The target is a bacterial stress-response A/B barrel domain-containing protein.

Target sequence: MLKHIVMWKLKEFAEGKTKAENALIMKESLERLVGIVPEIISLQVGINEKESDMAYDAVLISTFADAEALARYKVHPEHVKVSDYCKKIRESRTFVDFTE

Starting minibinder sequence: MSEDDLDETIRQQRKTLKALRAIIPNGSFNMPREELERLARALEKRIAALARSSSDGDDDDDG

A model of the two together, with the target as the first chain:
Amino acid sequence: MLKHIVMWKLKEFAEGKTKAENALIMKESLERLVGIVPEIISLQVGINEKESDMAYDAVLISTFADAEALARYKVHPEHVKVSDYCKKIRESRTFVDFTE
Amino acid sequence: MSEDDLDETIRQQRKTLKALRAIIPNGSFNMPREELERLARALEKRIAALARSSSDGDDDDDG
């Protein structure tokens, strides 16, 4: 199984909304893809609820059968819509893909 | 994969491991702590394996 882990630092304001508002929208938008994108075995987003200088504001932990399934997920039209939104609200992003 | 691509992969994975470990003690992400710790350990082992494959084979542990 392939793990796809992503972490974001979010802008304080973007798309007319605060970081807290955008974090929740991002979480809901990504988690809604479960059942829409058949390649997703599991997907969960955690949001940092503390007002702190944490380097990251959100974490995605997701599971796919293999790299080909992940590639199909990445180009799925519904994921592309969410990804485009994430690009507008994020300040930075780091990720890892690994099999276990 | 070229050595430059492998080095970039290792660097990227180490960055993400550091980020993942930074959120575990906080508990504020509403994520299962045991699962995050397990994932961090699994990623650390993968990075160590990648780093050994990129060396000239002079590691003390060949397992």

All structures and changes in binding described here were computed, not measured.

The first variant changed binder threonine 16 to leucine, serine 28 to histidine and methionine 31 to tyrosine. I'd call these swaps a predicted loser against the parent, the best design so far. In the first helix, Thr16 had hydrogen-bonded to target Thr94 and the backbone of Phe95. Leucine reached target Ile5 and Met7 but had no hydroxyl for those bonds, and binder Gln12 lost its bonds to the same strand. In the binder's loop, His28 gave up a bond to target Asn48, and Tyr31 lost target Gly46 and Val59. The added packing probably could not repay these losses.

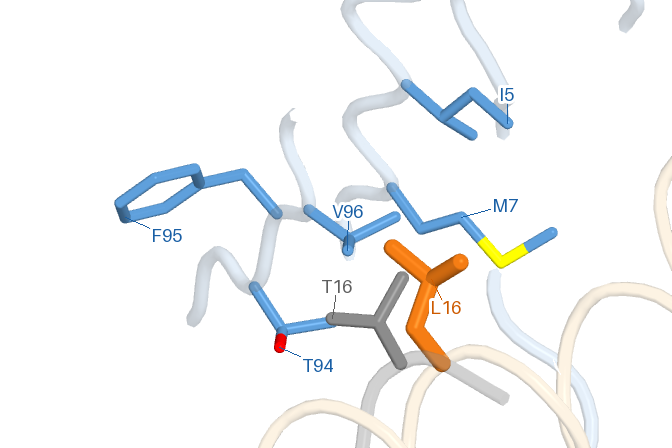
Threonine 16 to leucine, with the old side chain gray, the new one orange, and target Ile5, Met7 and Thr94 through Val96 blue. Dashes in these pictures mark polar contacts in a single prediction; only those that persist from model to model count as bonds in the text.

The next variant changed phenylalanine 29 to tyrosine, methionine 31 to isoleucine and arginine 46 to histidine. This binder was predicted to outbind the parent and replaced it. In the loop, Tyr29 kept a ring against target Ile47 and Asn48 while adding hydrogen bonds to Asn48 and the backbone of Tyr56. Ile31 kept most of methionine's contacts, and His46, in the second helix, still lay against target Phe98. Giving the ring a hydroxyl plausibly helped, though no swap was tested alone.

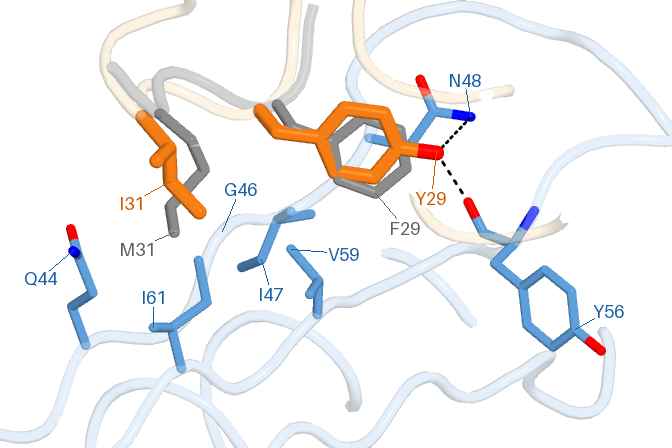
Phenylalanine 29 to tyrosine and methionine 31 to isoleucine, near target Gln44, Ile47, Asn48, Tyr56 and Ile61.

Looking at alanine 42 to isoleucine and leucine 43 to phenylalanine, the predicted binding verdict was strongly unfavorable. Both second-helix positions kept their partners, target Phe98 for Ile42 and target Val96 and Phe98 for Phe43, and Ile42 also reached target Glu100. However, binder Gln12 lost its hydrogen bond to the target's Phe95 backbone. Extra bulk on one helix may have shifted how the other sat.

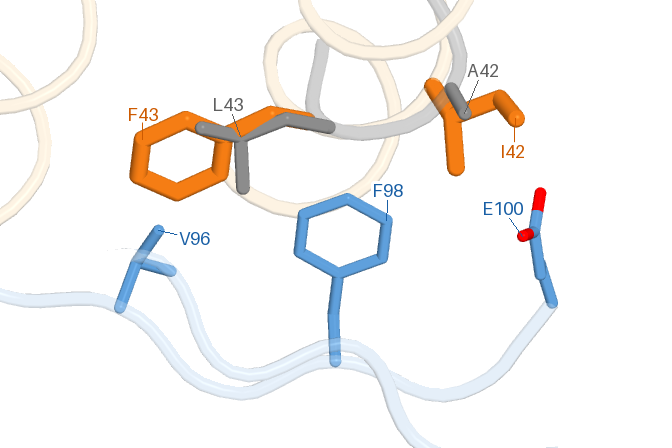
Alanine 42 to isoleucine and leucine 43 to phenylalanine, beside target Val96, Phe98 and Glu100.

I'd call lysine 15 to histidine with asparagine 26 to valine a predicted winner, and both swaps were carried forward. In the first helix, His15 preserved lysine's contact with target Thr94 and added a hydrogen bond to target Tyr56. At the helix's end, Val26 lost asparagine's bond to target Asn48 but kept the packing and backbone hydrogen bond with target Lys50. Histidine's compact ring can both pack and hydrogen-bond, which may have outweighed that loss.

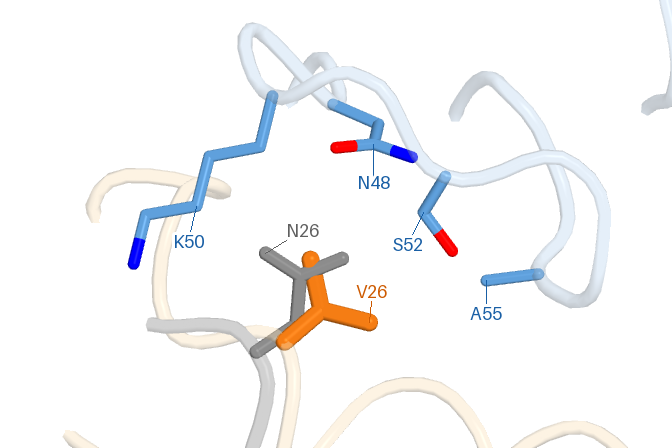
Asparagine 26 to valine, near target Asn48, Lys50, Ser52 and Ala55.

The binder with threonine 16 to leucine and leucine 20 to lysine was predicted to fall far below the parent. It could not be placed reliably on the target, so its contacts were unknown. In the parent, Thr16 had bonded to target Thr94 and Phe95, while Leu20 grazed target Met7. Removing that hydroxyl while putting a charge near a hydrophobic surface could have unsettled the first helix.

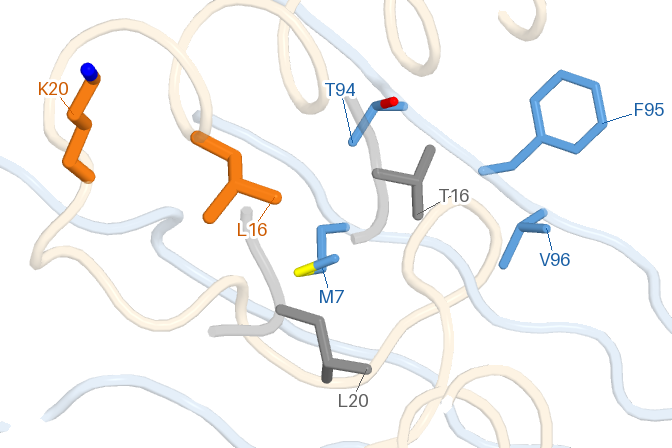
Threonine 16 to leucine and leucine 20 to lysine, overlaid on the parent's pose beside target Met7 and Thr94 through Val96.

For alanine 19 to threonine, tyrosine 29 to glutamate and leucine 39 to glutamate, the computed verdict was strongly unfavorable. Thr19 added contact with target Thr94, but Glu29 gave up the ring's packing and the bond to target Tyr56, and sat near the like charge of target Glu49. In the second helix, Glu39 formed a salt bridge with target Lys3, yet lost target Ile5 and approached target Glu100. The salt bridge was probably poor compensation for repulsion and lost hydrophobic contact.

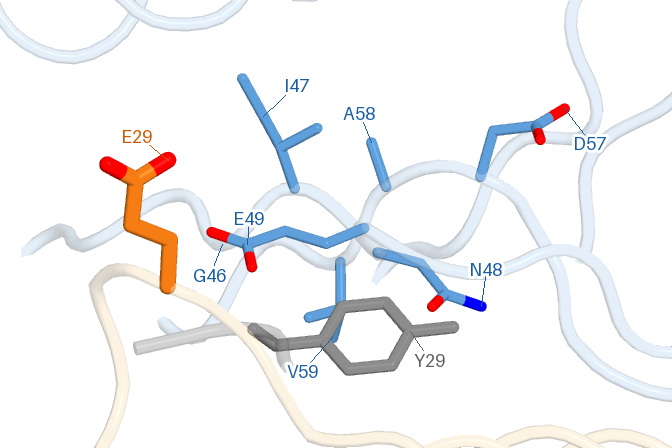
Tyrosine 29 to glutamate, near target Gly46 through Glu49 and Asp57 through Val59.

I'd call glutamine 13 to serine with leucine 20 to valine a loser for predicted binding. Both swaps shortened first-helix side chains. Gln13 had rested on target Val96, which serine hardly reached, and Val20 only brushed target Ile5 and Met7. Elsewhere, binder Tyr29 lost target Val59, and binder Leu39 traded target Lys3 for Phe98. The smaller residues may have left a looser fit.

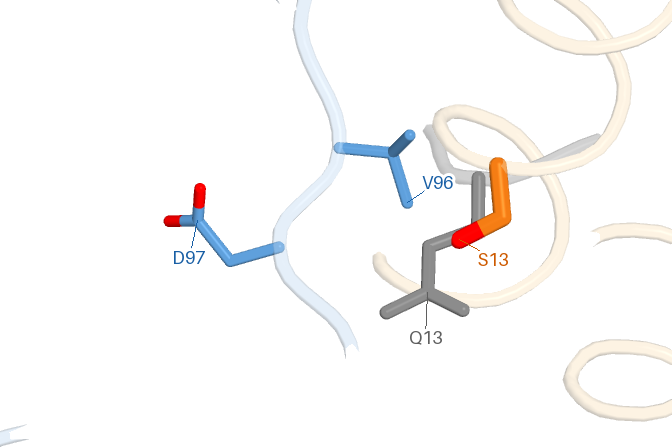
Glutamine 13 to serine, beside target Val96 and Asp97.

The binder with alanine 19 to isoleucine, alanine 22 to valine and valine 26 to leucine underperformed the parent by a large computed margin. Ile19 touched target Met7 and Tyr56 as alanine had, Val22 gained target Met54, and Leu26 moved its packing from target Lys50 to Ser52. Meanwhile, binder His15 and Ser28 lost hydrogen bonds to target Tyr56 and Glu49, respectively, and binder Ile23 left target Met7. Enlarging this face of the first helix seemed to displace useful neighbors.

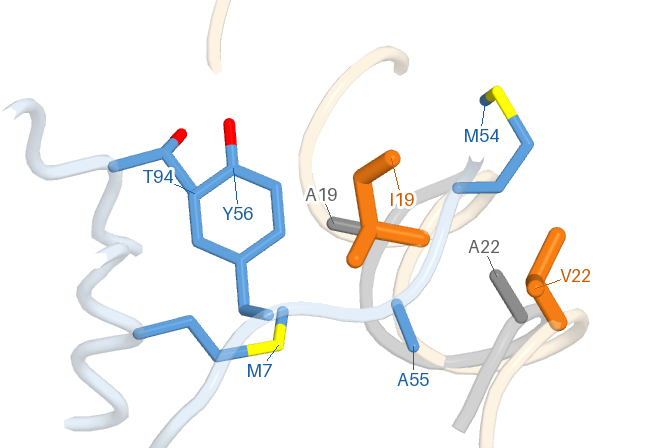
Alanine 19 to isoleucine and alanine 22 to valine, near target Met7, Met54 and Tyr56.

Looking at histidine 15 to glutamine, valine 26 to serine and tyrosine 29 to phenylalanine, the predicted verdict was unfavorable. Gln15 only skimmed target Tyr56 and Thr94, and Ser26 had little hold on target Lys50. Phe29 spread onto target Asp57 and Ala58 but lacked tyrosine's hydroxyl. The hydrogen bonds from positions 15 and 29 to target Tyr56 both disappeared, a likely part of the cost.

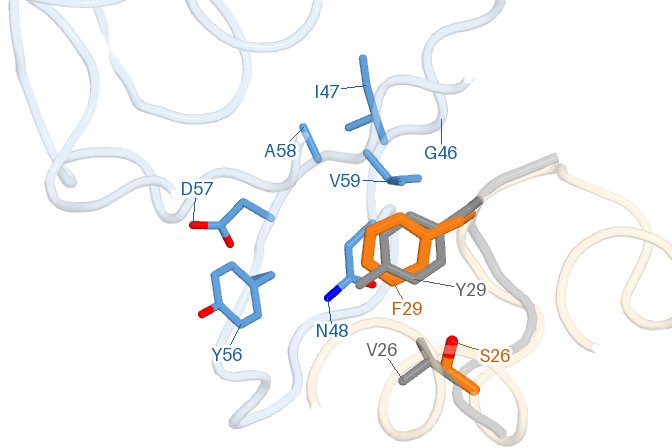
Tyrosine 29 to phenylalanine and valine 26 to serine, with target Gly46 through Asn48 and Tyr56 through Val59.

I'd call glutamine 12 to glutamate, histidine 15 to serine and tyrosine 29 to phenylalanine a losing combination for modelled binding. Gln12 had bonded to the target's Phe95 backbone and His15 to target Tyr56, but neither replacement kept a lasting contact. Phe29 again packed broadly without tyrosine's hydrogen bond. This suggested that ring packing could not stand in for the polar attachments.

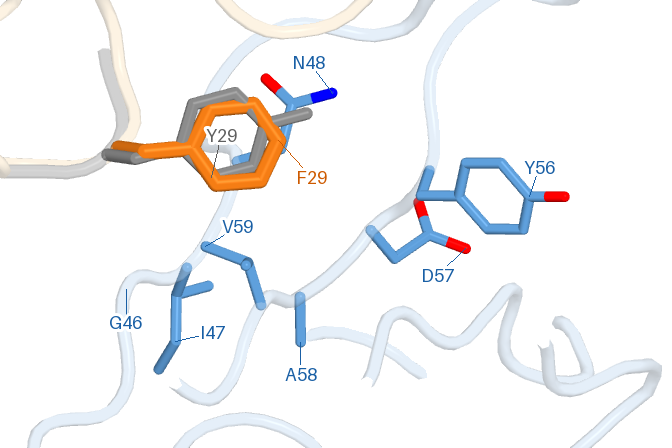
Tyrosine 29 to phenylalanine, among target Gly46 through Asn48 and Tyr56 through Val59.

The binder with glutamine 12 to methionine, histidine 15 to tyrosine and glutamate 35 to valine was predicted to bind far less well than the parent. No trustworthy arrangement of the complex emerged, so the cause remained uncertain. The swaps replaced the first-helix residues bonded to target Phe95 and Tyr56, a likelier source of trouble than second-helix Glu35, which had only grazed target Gln44 and Ile61.

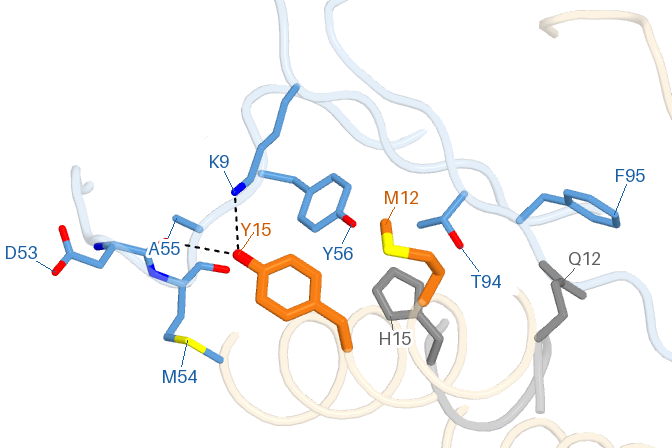
Histidine 15 to tyrosine and glutamine 12 to methionine, with target residues including Tyr56, Thr94 and Phe95.

For asparagine 30 to glycine, glutamate 34 to arginine and leucine 43 to isoleucine, the predicted verdict was favorable, and this variant became the parent. Gly30 made faint new contact with target Lys27, Gln44 and Val45, position 34 still had no regular partner, and Ile43 covered target Val96 and Phe98 as leucine had. Some contacts were lost, including the bond from binder Ser28 to target Glu49. The contacts did not explain the gain, although glycine may have eased the loop's geometry.

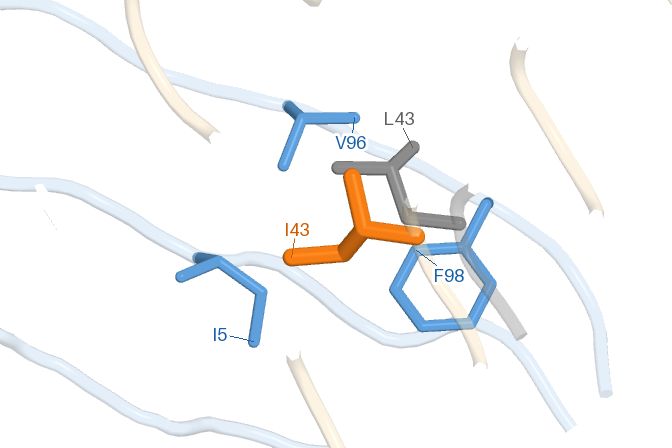
Leucine 43 to isoleucine, beside target Ile5, Val96 and Phe98.

I'd call glutamine 12 to tryptophan, histidine 15 to methionine and histidine 46 to tryptophan a heavy loser in predicted binding. Trp12 kept the bond to the target's Phe95 backbone and added one to target Thr94, while Trp46 stayed on target Phe98. Met15, however, lost histidine's bond and packing with target Tyr56. That loss, or the strain of fitting the large rings, may have outweighed the new contacts.

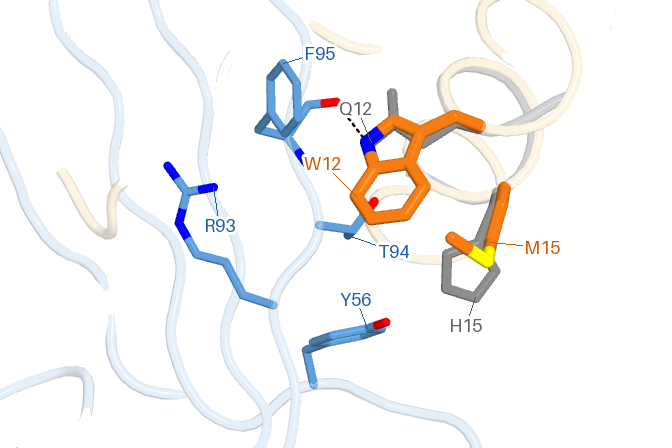
Glutamine 12 to tryptophan and histidine 15 to methionine, near target Tyr56 and Arg93 through Phe95.

The binder with isoleucine 31 to valine and glutamate 35 to glutamine roughly matched the parent in predicted binding, so the parent stayed. The shorter Val31 kept target Gly46 and Ile61 but lost Gln44 and Val45. Gln35 gained a hydrogen bond to target Gln44. Binder Arg38 lost both its salt bridge to target Glu100 and its repulsive approach to target Lys3. Gains and losses apparently cancelled.

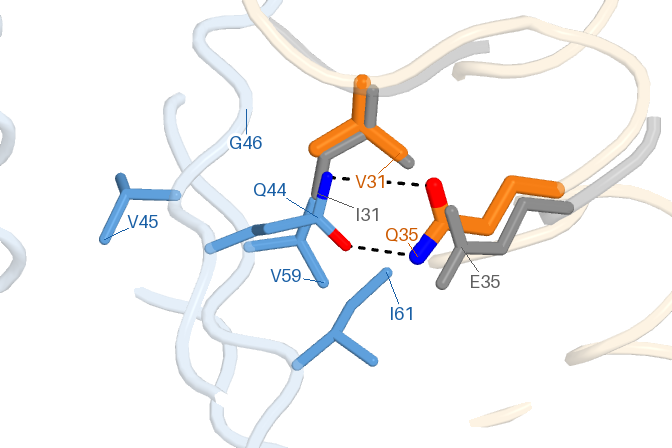
Isoleucine 31 to valine and glutamate 35 to glutamine, beside target Gln44 through Gly46, Val59 and Ile61.

Looking at aspartate 5 to glutamate, isoleucine 23 to valine and isoleucine 43 to leucine, the computed verdict was unfavorable. Position 5 had no stable target contact either way, and Leu43 kept target Val96 and Phe98. In the first helix, Ile23 had touched target Met7, Asn48 and Val59, whereas valine merely brushed target Ala55. Binder Tyr29 picked up target Met7 and Val59, but perhaps too loosely to compensate.

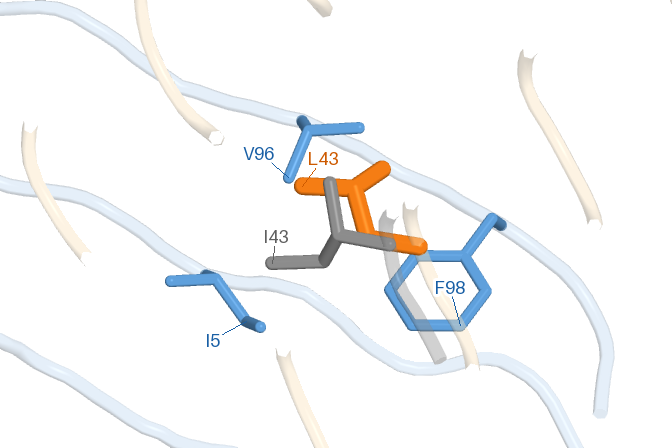
Isoleucine 43 to leucine, near target Ile5, Val96 and Phe98.

I'd call glutamate 35 to asparagine with histidine 46 to tyrosine a predicted loser by a wide margin. Asn35 remained at the fringe near target Gln44, and Tyr46 lay on target Phe98 as histidine had. Binder Arg38 lost its salt bridge to target Glu100, but that had also happened in the neutral variant carrying Gln35. The contacts therefore left the size of this drop unexplained.

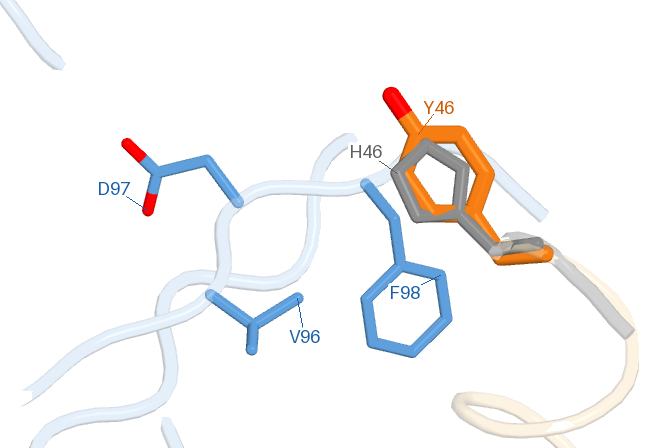
Histidine 46 to tyrosine, beside target Val96, Asp97 and Phe98.

The binder with threonine 9 to leucine and glutamine 13 to aspartate was predicted to outbind the parent, and both swaps were kept. Position 9 made no persistent target contact before or after, and Asp13 rested on target Val96 as glutamine had. Farther away, binder Ser28 regained its bond to the target's Glu49 backbone. The local contacts offered no clear reason, though leucine favors helices more than threonine does and may have steadied the first helix.

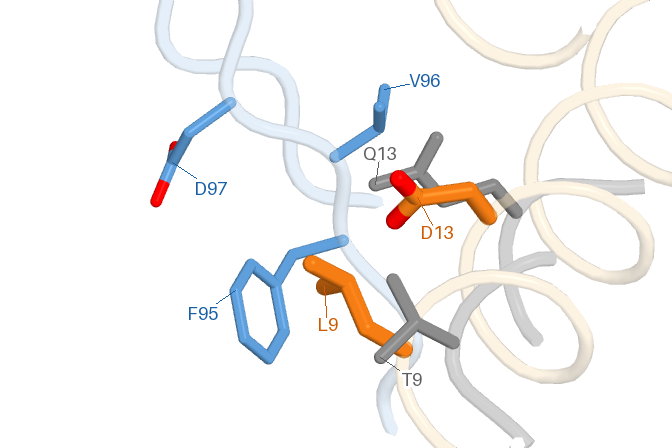
Glutamine 13 to aspartate and threonine 9 to leucine, with target Phe95, Val96 and Asp97.

For isoleucine 23 to valine, serine 28 to glycine and isoleucine 43 to leucine, the modelled verdict was unfavorable. Val23 traded target Met7 and Val59 for Ala55, Gly28 lost serine's bonds to target Asn48 and Glu49, and Leu43 kept the same partners. Binder Thr16 also lost its hold on target Phe95. New contacts from binder Tyr29 apparently could not offset losses in both helix and loop.

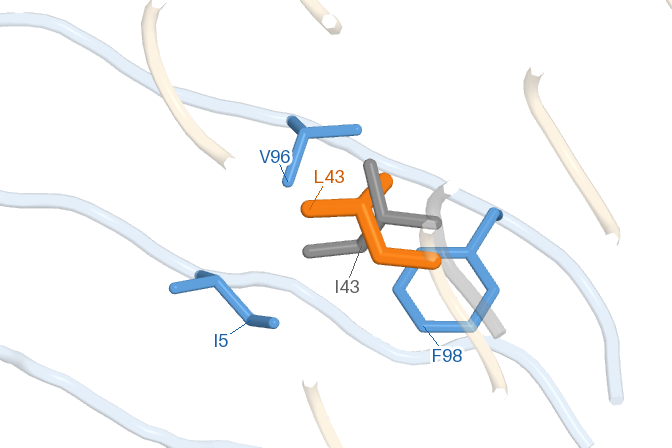
Isoleucine 43 to leucine, with target Ile5, Val96 and Phe98.

I'd call isoleucine 23 to valine with isoleucine 43 to leucine, this time without a third swap, a predicted loser. Val23 again lost target Met7 and Val59, now touching Asn48, while Leu43 retained target Val96 and Phe98. Binder Leu20 also left target Met7, and hydrogen bonds around the loop rearranged. The pair was thus enough to lower predicted binding. The contacts pointed toward position 23, but leucine 43 also reversed part of an earlier gain, so the blame could not be divided.

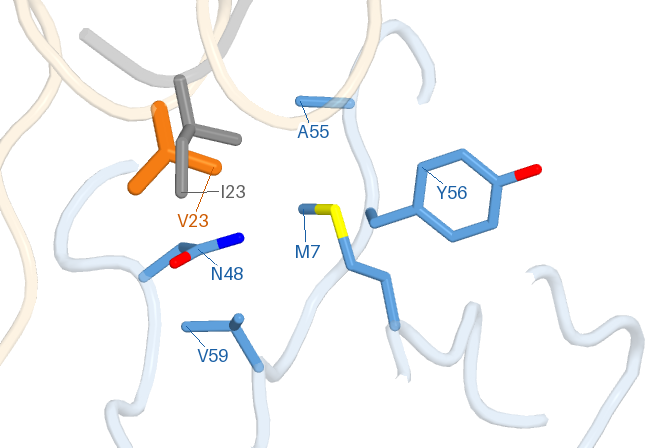
Isoleucine 23 to valine, near target Met7, Asn48, Ala55, Tyr56 and Val59.

The best design overall was the variant that introduced Leu9 and Asp13, and it also inherited His15, Val26, Tyr29, Gly30, Ile31, Arg34, Ile43 and His46. It was predicted to bind far better than the starting minibinder, with a confidently modelled interface.

Final sequence: MSEDDLDELIRQDRHTLKALRAIIPVGSYGIPRRELERLARAIEKHIAALARSSSDGDDDDDG

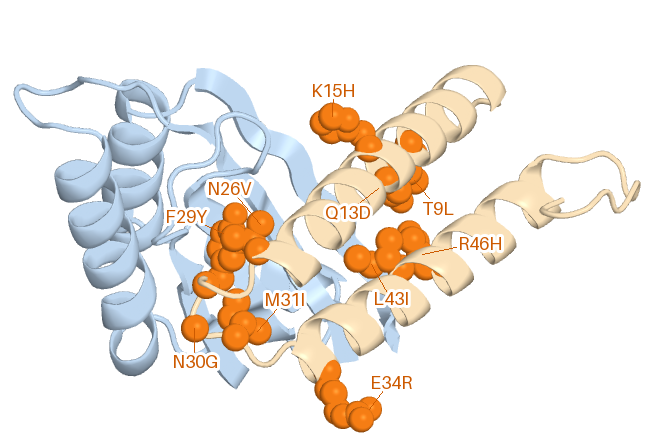
The whole final complex, with the target pale blue, the binder pale orange and side chains that differ from the start as orange spheres.

Against this target, the predictions favored closely fitted hydrophobic packing supported by hydrogen bonds. On the binder's first helix, that meant Gln12 against target Phe95, a compact hydrogen-bonding ring at 15 for target Tyr56, and a threonine at 16 for target Thr94 and the Phe95 backbone. Around target Met7, they favored a small alanine at 19, leucine at 20 and an isoleucine at 23 long enough to reach target Val59 as well. Binder Val26 held target Lys50, and the loop did best with hydroxyls, Ser28 bonding to target Asn48 and Glu49 and Tyr29 to target Asn48 and Tyr56. Medium aliphatic side chains at binder positions 31, 39 and 43 covered target Ile5, Ile61, Val96 and Phe98. Binder Ala42 and His46 also met Phe98, and binder Arg38 paired with target Glu100.

Because the swaps came in groups, the warnings apply most firmly to combinations. The predictions disfavored variants that added bulk at binder positions 19, 42, 43 or 46, put charges at 20, 29 or 39, shortened Ile23 while restoring Leu43, or gave up the hydrogen bonds at 15, 16, 28 and 29, even when new packing appeared in return.